The target is the flagellar assembly factor FliW from Halanaerobiaceae. The site is a largely hydrophobic patch of loops and strands with charged residues around it, and the binder is a nanobody of 121 residues. Every structure and outcome here is computed, and none is measured.

Target sequence: MKLKCKNNYSLRNGSEEVITFFQGIPGFNDQKEFVFLCSKDKGPFIVMQSVEEENLAFITINPWEVLGDYRFEISDLVKERLAIKSLEDILVLAICNIRGRLMNMTVNLAAPIVINYKKRLGKQVVLENTDYQVRHPVFSVQSKLGVQKCLF

Starting nanobody: QVQLVETGGGSVQAGDSLTLSCAASERISSIDLMGWYRQVPGKEREPVAALLWAIGITNYADSVEGRFTISRDNAKNTMYLRMSSLKPEDTAVYYCAAYVRLRGGDAYLYWGQGTQVTVSS

The two are predicted to dock like this:
Amino acid sequence: MKLKCKNNYSLRNGSEEVITFFQGIPGFNDQKEFVFLCSKDKGPFIVMQSVEEENLAFITINPWEVLGDYRFEISDLVKERLAIKSLEDILVLAICNIRGRLMNMTVNLAAPIVINYKKRLGKQVVLENTDYQVRHPVFSVQSKLGVQKCLF
Amino acid sequence: QVQLVETGGGSVQAGDSLTLSCAASERISSIDLMGWYRQVPGKEREPVAALLWAIGITNYADSVEGRFTISRDNAKNTMYLRMSSLKPEDTAVYYCAAYVRLRGGDAYLYWGQGTQVTVSS
Repeated sequence: MKLKCKNNYSLRNGSEEVITFFQGIPGFNDQKEFVFLCSKDKGPFIVMQSVEEENLAFITINPWEVLGDYRFEISDLVKERLAIKSLEDILVLAICNIRGRLMNMTVNLAAPIVINYKKRLGKQVVLENTDYQVRHPVFSVQSKLGVQKCLF
Repeated sequence: QVQLVETGGGSVQAGDSLTLSCAASERISSIDLMGWYRQVPGKEREPVAALLWAIGITNYADSVEGRFTISRDNAKNTMYLRMSSLKPEDTAVYYCAAYVRLRGGDAYLYWGQGTQVTVSS
């Protein structure tokens, strides 16, 4: 399945791209249908738009864009519920949070969104016994502290 | 490697408008966030406006909300800051900044050289 991309963050509903979250999203359990929209500019962010509530959307990112050694196990129960037969079936996203400034955006690495894009099924999986942060910085120079301006 | 070049600074009167430009030397598909900061001598550099490049979400410092507009032209690899209703307290060196993410999650913050904006009473 190919996600429809809109220029900028203007959103459009396409029924063929709807992903069903049977259990909703934690904190939003009544929100079960989402479309995933990306820009033509191919940035790292994907907008997860509720079909049911037009004022509800989440900014998401591929968590490996933020933390290269990110990994977790998908339980057999989750694989069954999402009809996952191989790792090639899945797309993984993580929900971003903005509290004030965009530079302080965080990403929830403790509860990834797992999608079987072929079956159009998704689930937010809360990781048990993990050291991953709910509010991991998206825009951080911690791995490159002291990086100078490029003087070429 | 990204180079950022600011243009459009200058001296204006209070109430005037001015547009700053920031041109990037590399393809912008690797840029996650671009923004404007400003610095008054003797003070810390402070954020002014920021833009999530690909999806166009913007955010502004309280002191400039409603007066400044950040935008982009993807075809020109250029970000803009349109500053209207300028006040003497907007006088500062304005810097363009870009967060560029490498494979594996490493991130670099690139800065431009800065452009002076002076607003007279």

Numbering is sequential along each chain and follows no antibody scheme. Each round makes substitutions in the baseline, the best nanobody so far.

Does Ile55 to Phe, in CDR2, favour binding or disfavour it? The prediction is that it disfavours it. The isoleucine rests against the target's Phe45 and Val47, where a rigid ring may fit poorly. The variant cannot be placed reliably, so that remains an inference.

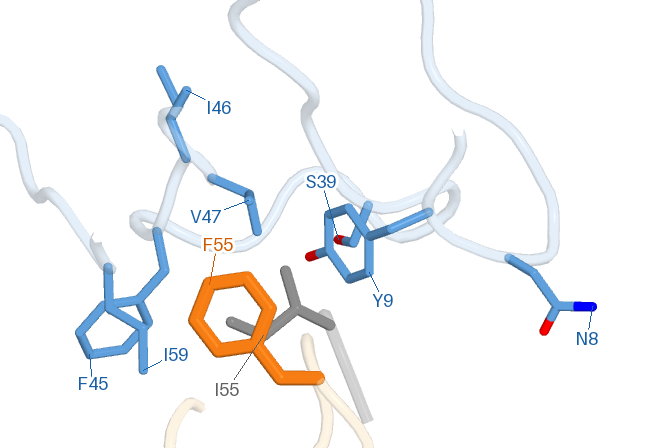
Ile55 to Phe near target Phe45 and Val47, with the old side chain gray, the new one orange and target residues blue. Only one of the repeated predictions is pictured each time, with dashes for its possible hydrogen bonds; the discussion ignores those that don't recur across predictions.

Rank Asp32 to Leu plus Tyr99 to Asn against the baseline: which should bind more strongly? The baseline should. Its Asp32, in CDR1, lies against target Pro44, and its Tyr99, in CDR3, against target Met103 and Phe139. Losing aromatic packing may hurt, but the substitutions come together and the variant's pose is uncertain.

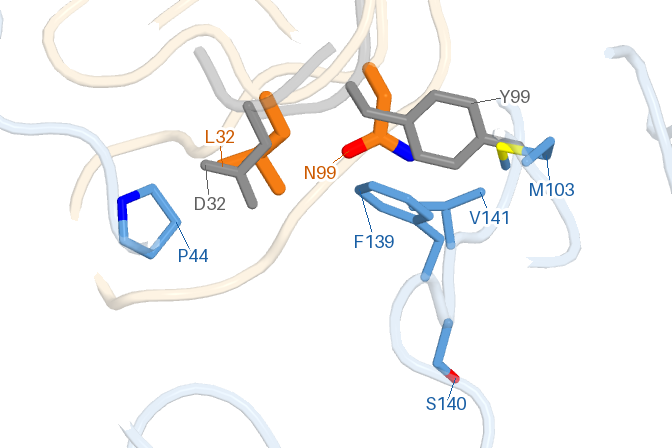
Asp32 to Leu and Tyr99 to Asn near target Pro44, Met103 and Phe139.

Would the nanobody bind better or worse after Tyr108 to Lys, in CDR3? Neither; predicted binding is similar, and the baseline stays. Packing against target Lys144 and Val147 disappears, as does a salt bridge from binder Arg72 to target Asp41. New contacts, including binder Ile55 with target Tyr9 and Ile59, may compensate.

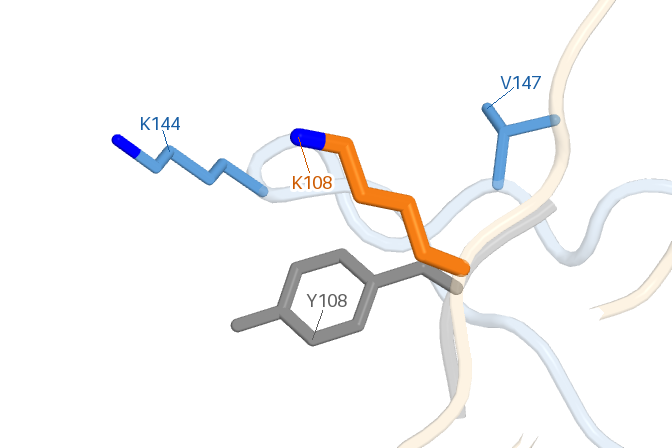
Tyr108 to Lys near target Lys144 and Val147.

Does Leu52 to Asp, in CDR2, help or hinder? It greatly hinders modelled binding. The leucine sits among the target's Phe45, Leu102, Met105 and Phe139. No dependable pose emerges with aspartate, plausibly because a charge buried there gives up water and gains no partner.

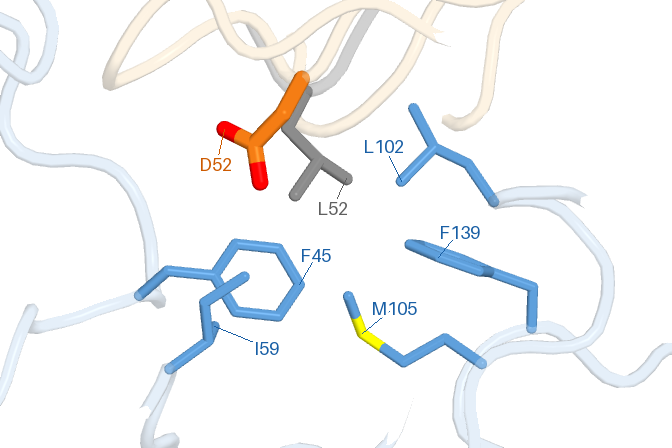
Leu52 to Asp, laid onto the earlier pose, near target Phe45, Leu102, Met105 and Phe139.

Which binds more strongly, the baseline or a variant with CDR3's Arg101 to His? The baseline, by prediction. The arginine forms a salt bridge with target Glu65. Histidine, shorter and mostly uncharged, probably cannot replace it, though the variant's placement is unresolved.

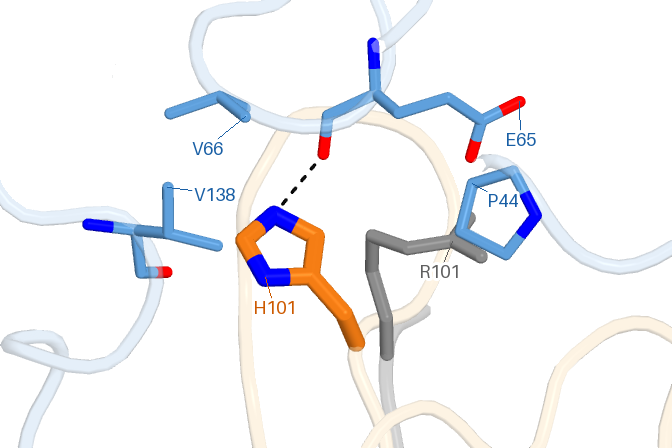
Binder Arg101 to His near target Glu65.

Would binding be better or worse after Ala54 to Ser with Leu109 to Trp? Better, as computed, and both are carried forward. The pose shifts. In CDR3, Leu109 only grazes target Val141, whereas the tryptophan lies against target Met103. In CDR2, position 54 trades a backbone hydrogen bond to target Ser39 and packing against Gly43 for faint contacts, while binder Ile55 reaches target Ile59. Added hydrophobic contact may explain the gain, but neither substitution can be credited alone.

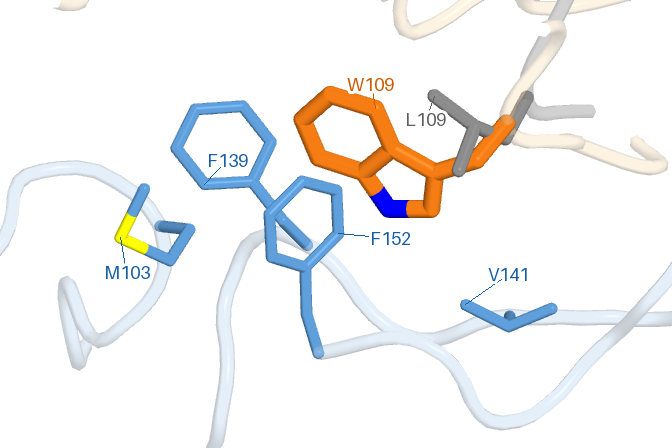
Leu109 to Trp near target Met103 and Val141.

Do Leu51 to Val, Ile55 to Met and Ala107 to Phe together favour binding? They are predicted to disfavour it strongly. Leu51 and Ala107 merely brush target Leu102 and Ser140, respectively, while Ile55 fits against target Phe45, Val47 and Ile59. Disturbing that fit is one possibility, but without a trustworthy pose the cause stays open.

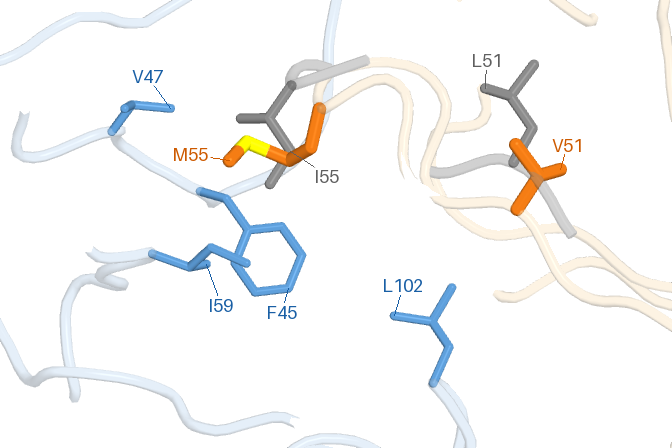
Ile55 to Met and Leu51 to Val near target Phe45, Val47, Ile59 and Leu102.

Set Ser29 to Phe, in CDR1, against the baseline: which is stronger? The variant has the stronger predicted binding and becomes the baseline. Serine hardly reaches target Asp41. In a shifted pose, the ring lies against target Lys42, whose long carbon chain can offer a nonpolar surface. Binder Ser30 now meets that lysine too.

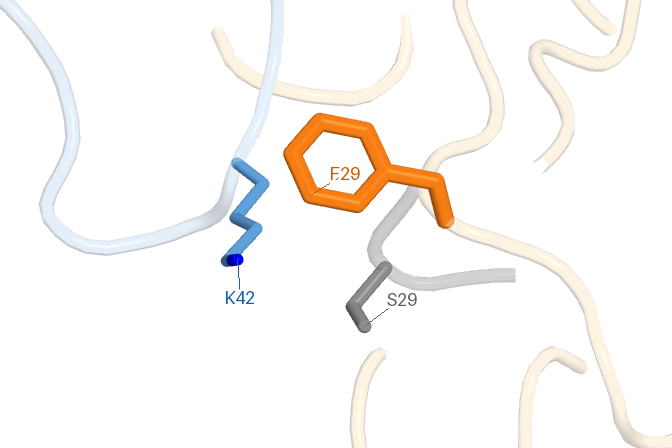
Ser29 to Phe beside target Lys42, with the old binder laid onto the new pose.

Would the nanobody bind better or worse after Tyr99 to Asp? Far worse, the prediction says. Tyrosine contacts target Phe139 and hydrogen-bonds to the backbone of Ser140. Aspartate still touches Phe139 but loses the bond, and its charge likely suits that ring poorly. The pose also moves, taking binder Phe29 and Ser30 off target Lys42.

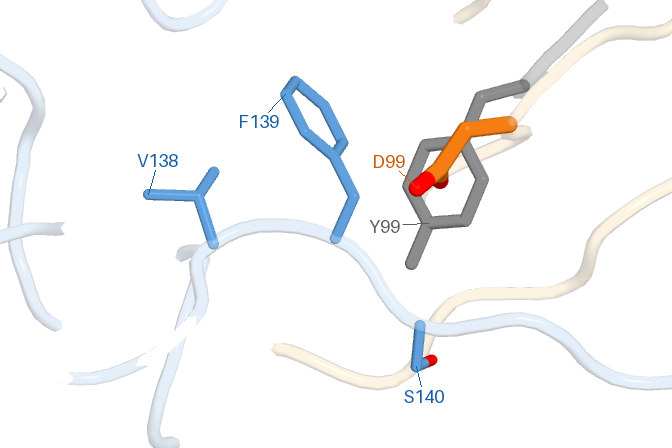
Tyr99 to Asp near target Val138, Phe139 and Ser140.

Does Asp32 to Trp favour binding or disfavour it? It favours computed binding and is kept. Where aspartate meets only target Pro44, tryptophan also spreads across Phe45, Ile61, Glu65, Val138 and Phe139. The broad ring seems to cover a mostly hydrophobic surface previously left unused, and removing a negative charge near target Glu65 may help.

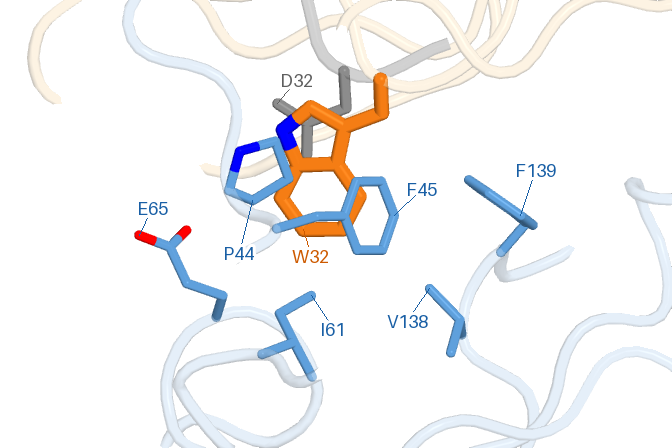
Asp32 to Trp among target Pro44, Phe45, Ile61, Glu65, Val138 and Phe139.

How do Phe29 to Tyr, Val100 to Ile and Trp109 to Leu together rank against the baseline? They look equivalent in predicted binding, so the baseline stands. Tyrosine preserves the contact with target Lys42, and position 100 has no lasting contact either way. Position 109 keeps target Val141 but loses Phe139, suggesting that tryptophan is not essential there.

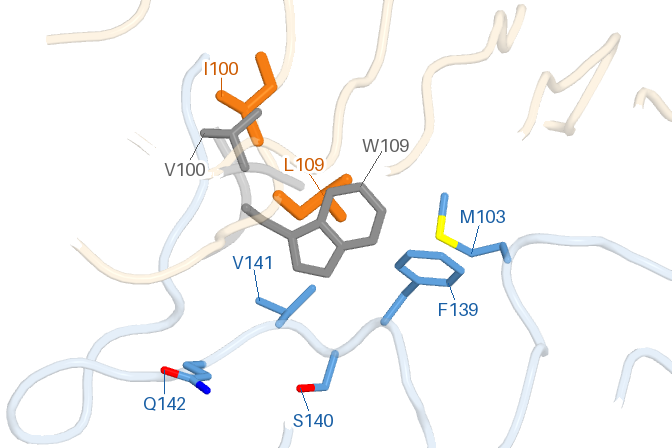
Trp109 to Leu and Val100 to Ile, with target Phe139 and Val141.

Would Ile55 to Leu with Asp106 to Pro bind better or worse? Neither; binding is expected to be similar, and the pair is not kept. Leucine, the same size as isoleucine, meets the same target residues, Tyr9, Phe45 and Ile59. Position 106, in CDR3, now has no stable partner on the target with either side chain.

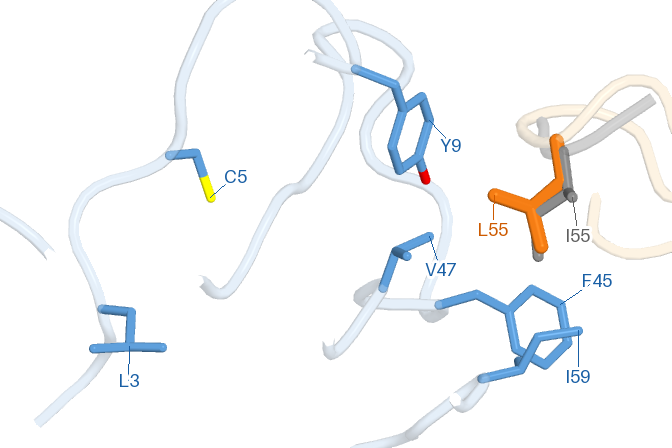
Ile55 to Leu near target Tyr9, Phe45 and Ile59.

Does Leu52 to Phe favour binding or disfavour it? It sharply disfavours predicted binding. The ring retains target Leu102 and Met105, loses Phe45, and reaches Ile59, Ile98 and Phe139, while binder Tyr37 leaves target Met103. These contacts alone do not explain so large a drop; perhaps the ring is too bulky for a space that fits leucine.

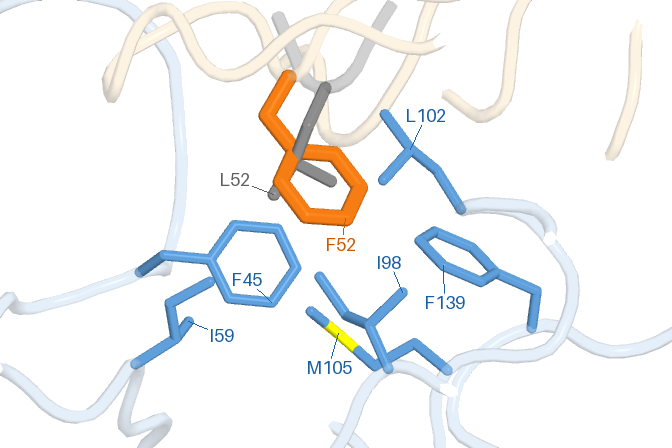
Leu52 to Phe among target Phe45, Ile98, Leu102 and Met105.

Rank Ile55 to Leu, Val100 to Ala and Gly105 to Gln, made together, against the baseline: which binds more strongly? The variant, as modelled, and all three are carried forward. Leucine again keeps target Tyr9, Phe45 and Ile59, and neither CDR3 position touches the target consistently, before or after. The contacts do not explain this gain.

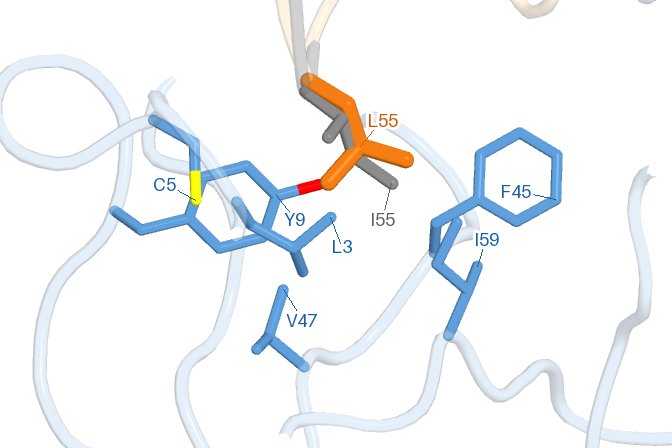
Ile55 to Leu beside target Tyr9, Phe45, Val47 and Ile59.

Would binding be better or worse after Leu52 to Pro? It is predicted to be much worse. Proline touches target Phe45 and Leu102 but gives up Met105 and Phe139. The pose shifts, and binder Ser54 loses the hydrogen bonds it has by now formed to target Asn8 and Asp41. Proline may both underfill the space and distort CDR2.

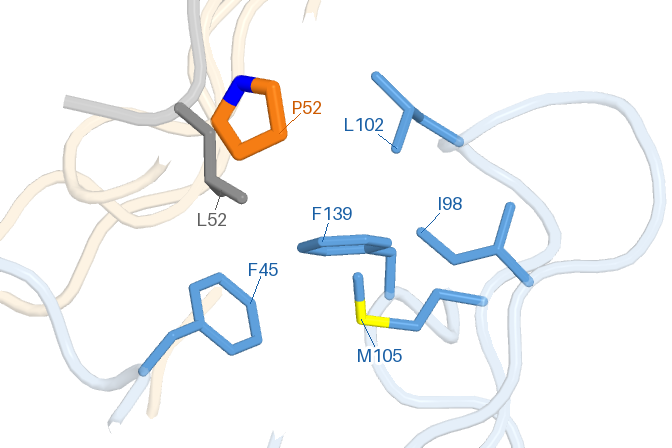
Leu52 to Pro near target Phe45, Leu102, Met105 and Phe139.

Does Leu33 to Pro, in CDR1, help or hinder? It severely hinders computed binding. Leucine nestles against target Leu102, Met103 and Phe139, and the variant finds no convincing pose. Proline probably sacrifices that packing and constrains the backbone next to binder Trp32.

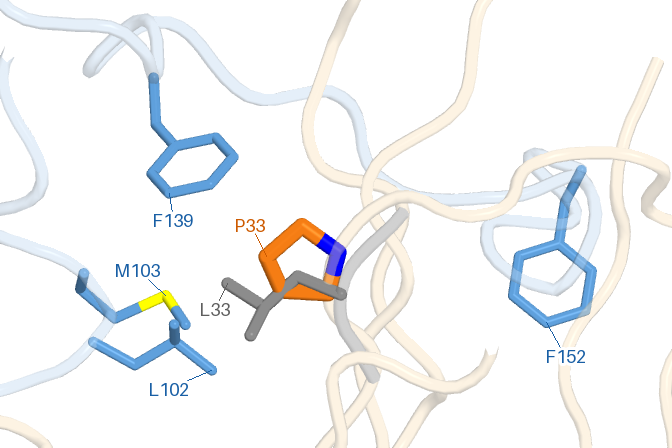
Leu33 to Pro near target Leu102, Met103 and Phe139.

Which binds more strongly, the baseline or a variant with Met34 to Trp, Gly35 to Phe and Ser54 to Tyr? The baseline is predicted to. Position 34 makes no consistent contact either way, while Phe35 newly reaches target Met103 and Phe152. Tyr54 lies against target Tyr9, Asp41 and Gly43 but lacks serine's hydrogen bonds to Asn8 and Asp41. That loss may outweigh the added packing, though any of the larger side chains could be responsible.

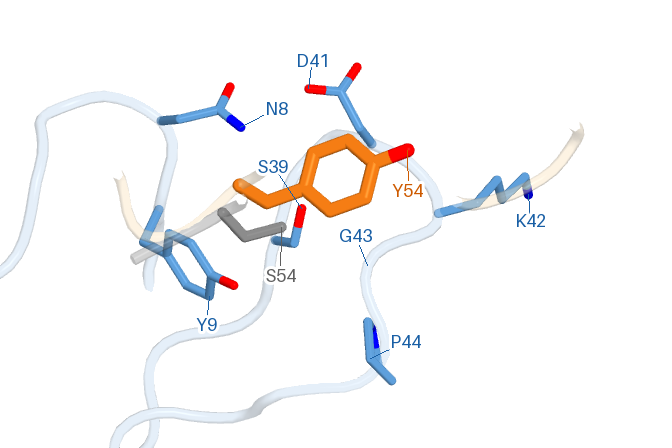
Ser54 to Tyr near target Asn8, Tyr9, Asp41 and Gly43.

The best design overall carries Ser29 to Phe, Asp32 to Trp, Ala54 to Ser, Ile55 to Leu, Val100 to Ala, Gly105 to Gln and Leu109 to Trp. It is predicted to bind far better than the start, with a confidently modelled interface.

Final nanobody: QVQLVETGGGSVQAGDSLTLSCAASERIFSIWLMGWYRQVPGKEREPVAALLWSLGITNYADSVEGRFTISRDNAKNTMYLRMSSLKPEDTAVYYCAAYARLRGQDAYWYWGQGTQVTVSS

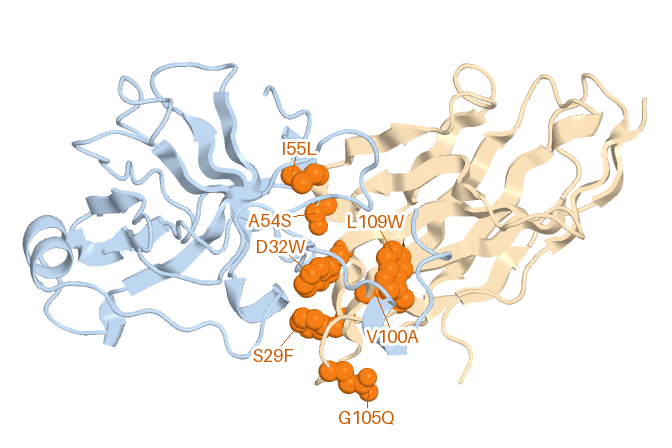
The final complex, with the target pale blue, the binder pale orange and side chains that differ from the start as orange spheres.

So what does FliW want from a binder? The predictions favour a closely fitted hydrophobic centre: leucines at binder positions 33 and 52 and tyrosine at 99, together covering target Phe45, Leu102, Met103, Met105 and Phe139. They also favour tryptophan at 32, reaching from target Pro44 to Phe139, and an aromatic ring at 29 against target Lys42. Binder position 55 takes leucine or isoleucine, and serine at 54 supplies hydrogen bonds, although its separate worth is untested.

In the binder, the predictions argue against aspartate at 52 or 99, proline at 33 or 52, phenylalanine at 52 or 55, and histidine in place of Arg101. Large rings appear to pay where they reach uncovered surface, and to cost where a smaller side chain already fits.